Antibody variants against a bacterial Ycf48/Hcf136-like protein

The target was a bacterial protein annotated as containing a photosynthesis system II assembly factor Ycf48/Hcf136-like domain, and the sequence used may be just one domain of it. The site was a largely polar surface of strands and loops, rich in serine, asparagine and basic residues.

Target sequence: MGQMINRGKEMIRISPKQPNKIEYSTNGGRSWNTRSSSSSYGDFSDLTENGKEILGTTSKGLYYSTNDGRSWNKRS

The binder was an antibody Fv, with each chain numbered sequentially rather than by an antibody scheme.

Starting design: VH: QITLKESGPTLVKPTQTLTLTCTFSGFSDSEKGDQDSWIRQPPGKALEWLALIFDGGHSSNNPSLKSRLTVTKDTSKNQVVLTMTNMDPVDTATYYCARELFDDSSQYWGQGTLVTVSS VL: DIQMTQSPSSLSTSVGDRVTITCRASQGFEVTLAWYQQKPGKAPKLLIYENGKLASGVASRFSGSGSGTDFTFTISSLQPEDVATYFCQQNNDDVYTFGQGTKLEIK

Folding the sequences together gives this model.
Amino acid sequence: MGQMINRGKEMIRISPKQPNKIEYSTNGGRSWNTRSSSSSYGDFSDLTENGKEILGTTSKGLYYSTNDGRSWNKRS
Amino acid sequence: QITLKESGPTLVKPTQTLTLTCTFSGFSDSEKGDQDSWIRQPPGKALEWLALIFDGGHSSNNPSLKSRLTVTKDTSKNQVVLTMTNMDPVDTATYYCARELFDDSSQYWGQGTLVTVSS
Amino acid sequence: DIQMTQSPSSLSTSVGDRVTITCRASQGFEVTLAWYQQKPGKAPKLLIYENGKLASGVASRFSGSGSGTDFTFTISSLQPEDVATYFCQQNNDDVYTFGQGTKLEIK
């Protein structure tokens, strides 16, 4: 279910239109900007907070971000 | 050395199609350009954003110009191409390409190329 | 289409003065804002992104603040090298718009 999370003043979500895209909103979800958009990560299906990092479940495996979803590394 | 270089014609006639190529050099394999953009500036006037393309291939165009603009990216050639149809003298401007890396929000700009549209 | 109204269009002040430039977005909800510096004959340089985050390598005398549709760029103590044109830029749904610019000079 974790299609969206809150981090500080931002909402962060998997784009409903493009599941390889992570978006953020600073206005309560009224509009969204791209935080990351790369085919390298695969298609996201879940976002979960994990302390200081975000975990992203994708079609290519489990990824994590330490910079609020700007870039992702594969957990291996 | 990291560079971006805009290339293409510097003089076009009204109604012609402009094609500009941005060539990226000196980026590491991890610096693949999350967002590549085209921006123009008429002499002495404000900057105008034209279009962008994300590493994933999705693009976004300035709505006031979107029927005239196409942006494509060829990662194997380290190039991004802008095509702008039906050029008019008001389109005379310096055209810049730019790259943003989302990891740290760093930006790199080309030096720009002046395109003059006249008969 | 979102329009950005930037003011003033030009400004002349003294070294050491506090400089304030404003931008207002035309639509009634908060946008994401950046500030750029452009010196004659050069490409623009990003100074401030995401409403107030300082870009890497940018001096701390530059700052941005604001919320909703009203945004402020500040130079706390003007230096000679800050003579430039400054632009705000908003992005919303991956569409970007620049303000018309503010030309900053030292008298």

At the outset, light CDR-L3 ran alongside target S31 to T34, while heavy F54 and F102 covered target T34 to S37. Other contacts reached target Q18, K21, N27, R30, S38, N67, R70 and S71. All structures and binding effects here were computed, not measured, and may be mistaken. Each step was made from the best design so far, called the reference, and ranked against it.

1. Light N91Y gave a large predicted loss. The asparagine had hydrogen-bonded to target N33 through both its backbone and its side chain, and the tyrosine variant could not be placed reliably on the target. A bulky ring probably could not reproduce the close polar fit of the small amide.

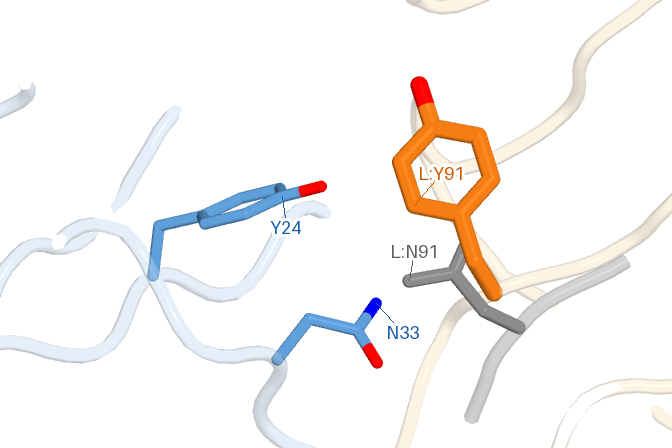
Light N91Y near target Y24 and N33, with the old side chain in gray, the new one in orange and target residues in blue. Only one of the repeated predictions is pictured each time, with dashes for its possible hydrogen bonds; the text counts only contacts that most of the models share.

2. With heavy F102M and light D94Y together, the modelled interface deteriorated sharply. Heavy F102 had rested against target T34, R35 and S36, while light D94 had formed a salt bridge with target K21 and hydrogen bonds with T34. No convincing complex emerged, and losing either the flat ring or the carboxylate could have been responsible.

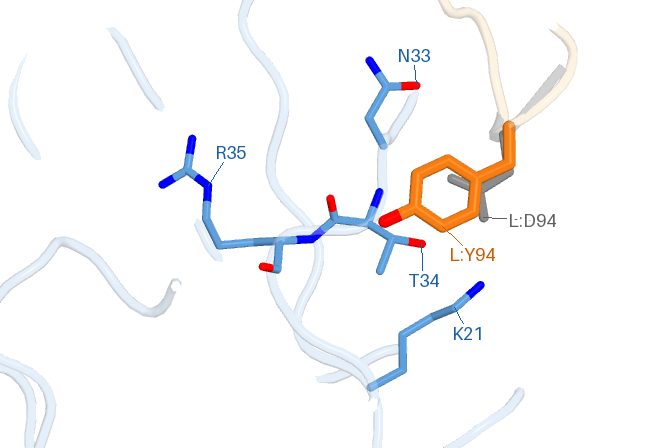
Light D94Y beside target K21, N33, T34 and R35.

3. Light F29I was expected to be a much weaker binder. The phenylalanine in CDR-L1 had lain against target R30, and the variant's binding mode was uncertain. An aromatic face makes a good partner for arginine, so isoleucine may have kept the hydrophobicity while losing the shape that mattered.

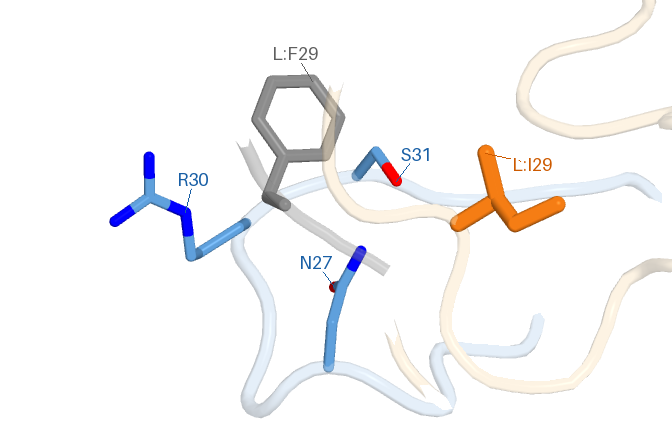
Light F29I with target N27, R30 and S31.

4. Light N92T gave a predicted gain and became the reference. The asparagine had hydrogen-bonded to target S31 and, through its backbone, to N33, whereas threonine only grazed them. The contacts therefore did not explain the gain, although a beta-branched side chain may have suited the conformation of CDR-L3.

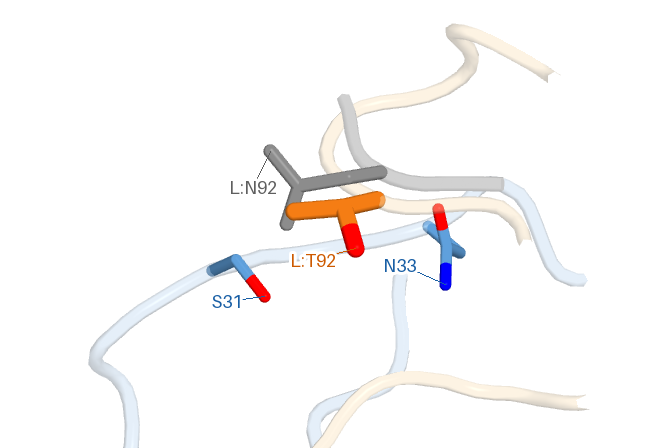
Light N92T next to target S31 and N33.

5. Heavy D103L made the modelled interface much worse. This CDR-H3 aspartate had hydrogen-bonded to target N67 and S71, with its backbone also engaging N67. The variant had no dependable placement, plausibly because leucine presented a hydrocarbon to a loop offering polar partners.

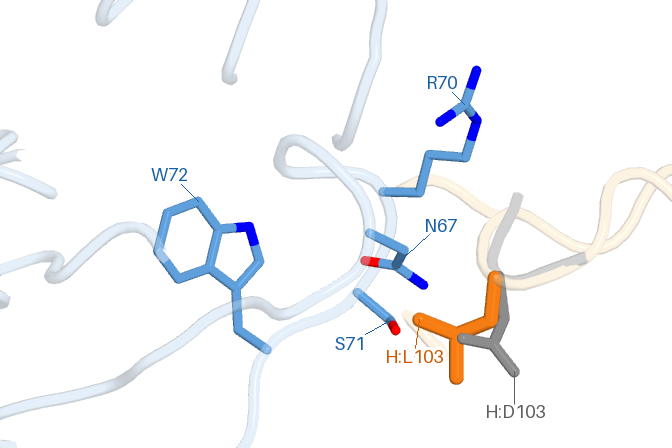
Heavy D103L with target N67, R70, S71 and W72.

6. Heavy H58W produced a large predicted loss. The histidine in CDR-H2 had sat against target Q18 and hydrogen-bonded to it. With tryptophan the complex was poorly defined, perhaps because the larger ring could not put a polar atom in the same place.

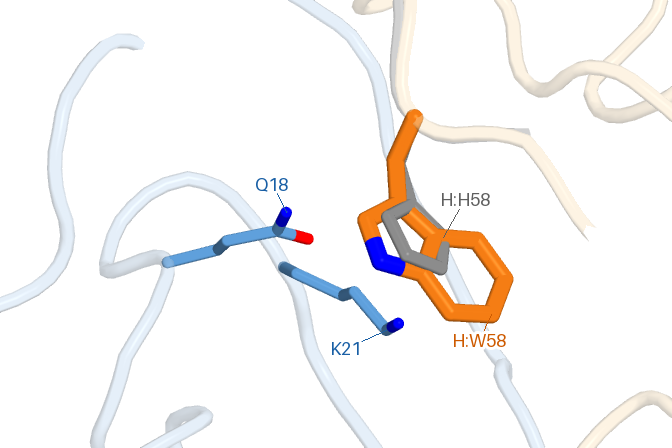
Heavy H58W near target Q18 and K21.

7. Heavy H58F combined with light E30N was expected to bind more weakly. The antibody adopted a different pose, with heavy F58 against target R35 in place of the histidine's bond to Q18. Light N30 made no lasting contact, where the glutamate's backbone had bonded to target N27. This was consistent with a preference for histidine at heavy 58, but the changes were not separated.

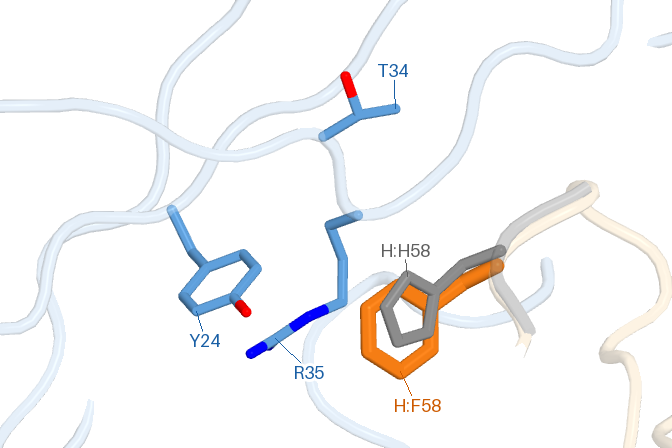
Heavy H58F with target Y24, T34 and R35.

8. With heavy G56L, the modelled interface deteriorated greatly. In this reference the glycine made a main-chain hydrogen bond to the backbone of target S37, and the variant could not be positioned with any certainty. That close approach may have left no room for a side chain in this arrangement of the loops.

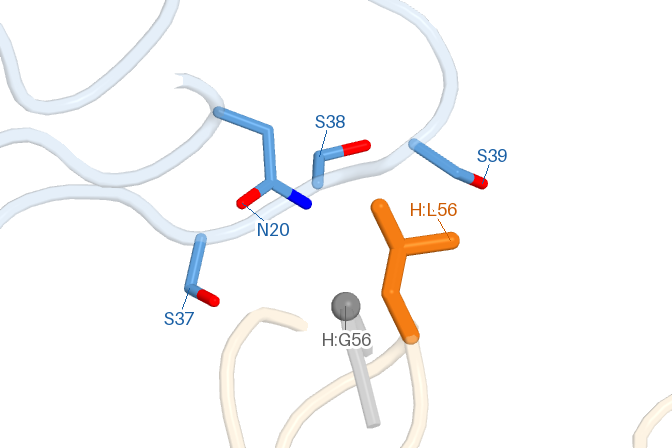
Heavy G56L near target N20, S37, S38 and S39.

9. Light F29I, now on the background carrying light N92T, again gave a large predicted loss. The ring had still rested on target R30, and replacing it again left no credible pose. The change in CDR-L3 had apparently not made that contact dispensable.

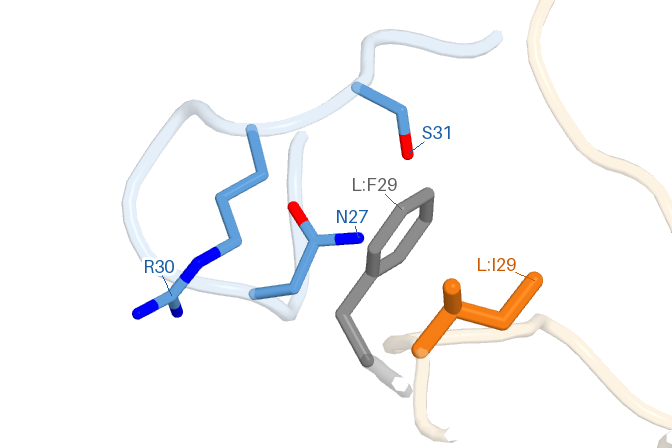
Light F29I alongside target N27, R30 and S31.

10. Heavy D55Q was expected to be a far weaker binder. The aspartate had sat against target S38, and how the glutamine variant would dock was unclear. That modest contact hardly explained so large an effect, though the added length or lost charge may have unsettled CDR-H2.

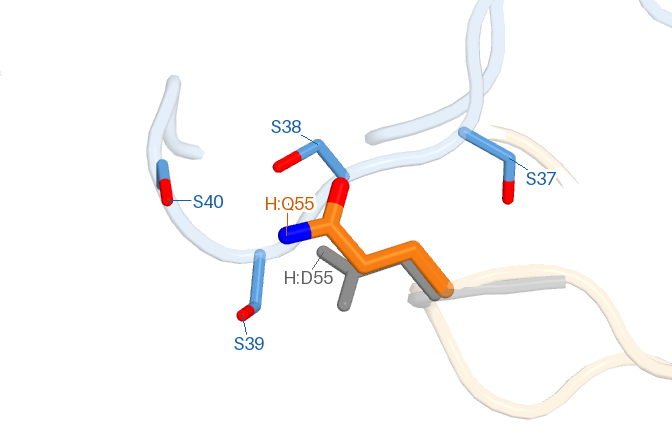
Heavy D55Q beside target S37 to S40.

11. Light E50Y/D94S led to a steep predicted loss. Light E50 had formed salt bridges with target R35 and R70, despite lying near target E10. Light D94 had paired with target K21 and hydrogen-bonded to N33 and T34. No trustworthy pose remained, which suggested that acidic partners for this basic surface mattered, without showing which mattered more.

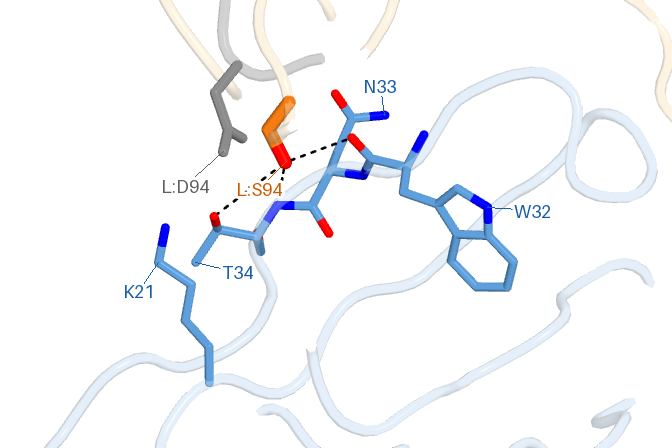
Light D94S with target K21, W32, N33 and T34.

12. With heavy D34V/S105F, the modelled interface improved greatly, and both changes entered the reference. Heavy D34 had made no stable contact and the valine merely brushed target S37, while heavy 105 stayed at the fringe of target R70. The new interactions arose elsewhere in CDR-H1: the backbone of heavy E31 bonded to target S38 and S40, and heavy K32 settled against target S71. The effect was probably indirect, through loop positioning, and could not be assigned to either change alone.

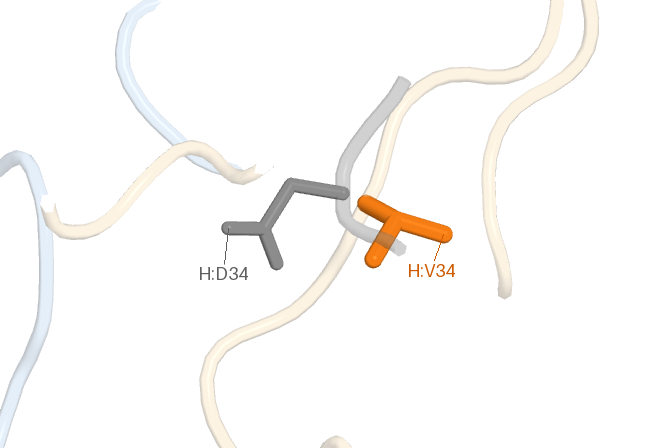
Heavy D34V, with no target residue near enough to be drawn.

13. Heavy K32D brought a predicted loss. The lysine had lain along target S71 and hydrogen-bonded to N73 and the backbone of W72. Aspartate bonded instead to target S38 and S40, while heavy E31 lost its backbone bonds to those serines. The short acid seemed to take over its neighbour's partners while abandoning those that lysine could reach.

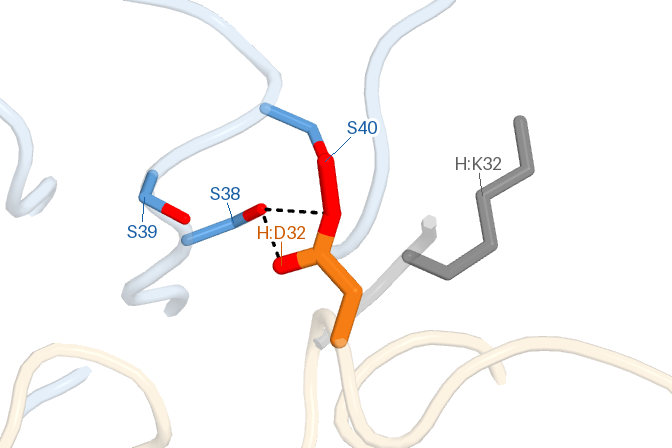
Heavy K32D with target S38, S39 and S40.

14. Heavy G56L, repeated on the current reference, was expected to be a stronger binder and was carried forward. The glycine had by now only a glancing contact with target Q18, and no bond to S37. Leucine nestled against target N20 and S39, and heavy H58 regained its hydrogen bond to Q18. The contrast with step 8 suggested that heavy D34V/S105F had altered the fit enough to make room for it.

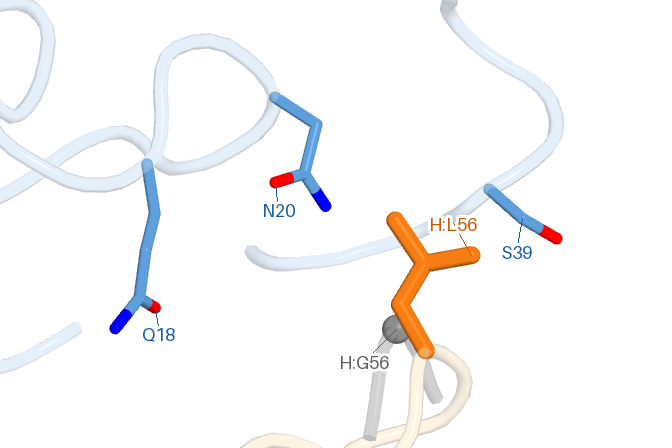
Heavy G56L near target Q18, N20 and S39.

15. Heavy F102Y left predicted binding essentially unchanged and was not kept. Either ring covered target T34 to S37, so the hydroxyl appeared to be tolerated. Heavy D55 gained contacts with target S37, S38 and S39, while heavy L56 lost touch with N20, and these shifts brought no net benefit.

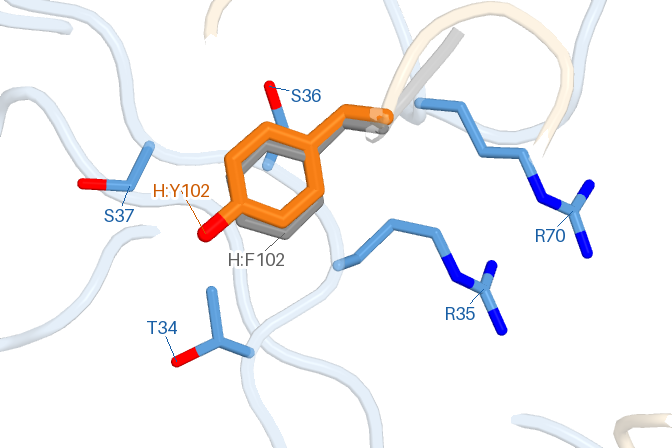
Heavy F102Y with target T34 to S37 and R70.

16. Light T92V made no appreciable difference to the modelled interface, and the reference retained threonine. Valine skimmed target S31 and N33 just as threonine had. Their similar showing suggested that the small branched shape counted for more than the hydroxyl.

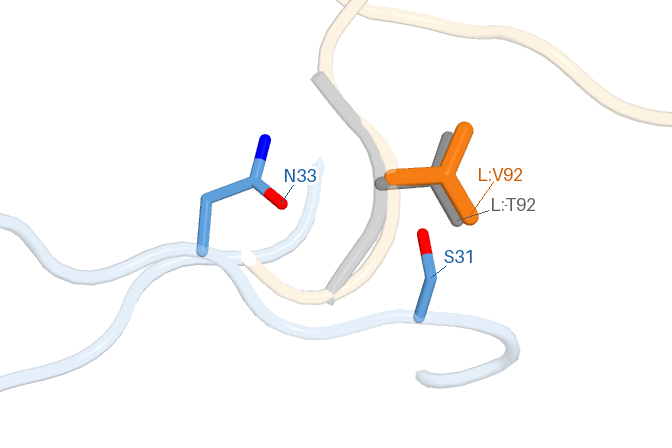
Light T92V beside target S31 and N33.

17. Light E50D caused a large predicted loss. The glutamate had formed a salt bridge with target R70 while lying near the like-charged E10, and the variant found no well-defined pose. Aspartate kept the charge but was a methylene shorter, so reach was the likely problem.

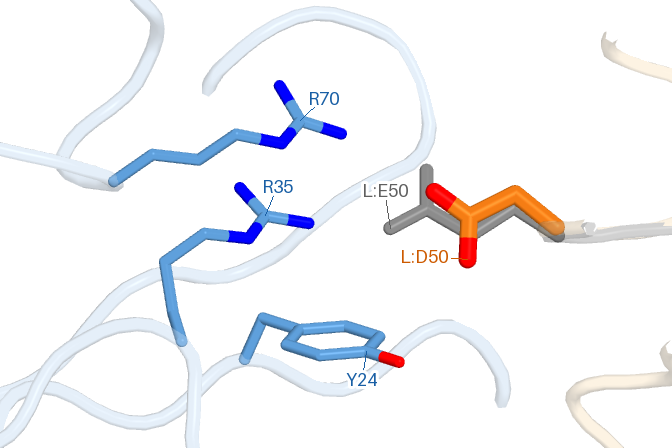
Light E50D near target Y24, R35 and R70.

18. Heavy K32L/L56I was expected to bind much more weakly. The pose shifted, and neither new side chain held a stable contact. Heavy 32 lost target S71, W72 and N73, heavy 56 lost target N20 and S39, and heavy H58 lost its bond to Q18. Removing the lysine's amine or moving the leucine's branch point could each have contributed.

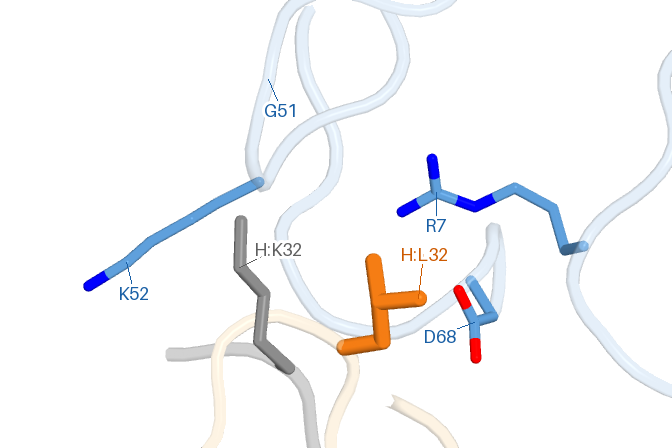
Heavy K32L with target R7, G51, K52 and D68.

The best design of the series was the reference from step 14, carrying heavy D34V/G56L/S105F and light N92T. It was expected to be a much stronger binder than the start, and its interface was modelled with confidence.

Final design: VH: QITLKESGPTLVKPTQTLTLTCTFSGFSDSEKGVQDSWIRQPPGKALEWLALIFDLGHSSNNPSLKSRLTVTKDTSKNQVVLTMTNMDPVDTATYYCARELFDDFSQYWGQGTLVTVSS VL: DIQMTQSPSSLSTSVGDRVTITCRASQGFEVTLAWYQQKPGKAPKLLIYENGKLASGVASRFSGSGSGTDFTFTISSLQPEDVATYFCQQNTDDVYTFGQGTKLEIK

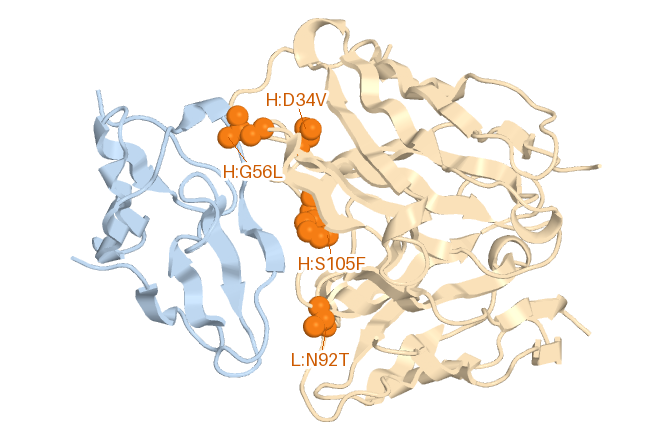
The final complex, with the target in pale blue, the binder in pale orange and the side chains that differ from the start as orange spheres.

Against this target, the predictions favored well-placed polar groups flanked by aromatic rings. The polar core was light N91 at target N33, heavy D103 at target N67 and S71, and heavy H58 at target Q18. Long charged side chains were preferred at light E50, facing target R70, and at heavy K32, reaching target S71 to N73, whereas heavy 55 did better with aspartate than glutamine. Light D94 complemented target K21, though it was never changed alone. Rings suited light 29, against target R30, and heavy 102, where phenylalanine or tyrosine covered target T34 to S37. Heavy F54 shared that surface but was not varied.

Around this core, the predictions favored a small beta-branched residue at light 92, heavy V34 and F105 as a pair, and leucine at heavy 56 only once that pair was present. They argued against putting bulky or hydrophobic residues in place of the core hydrogen-bonding side chains, shortening the acid at light 50, and treating an aliphatic residue as a substitute for the ring at light 29.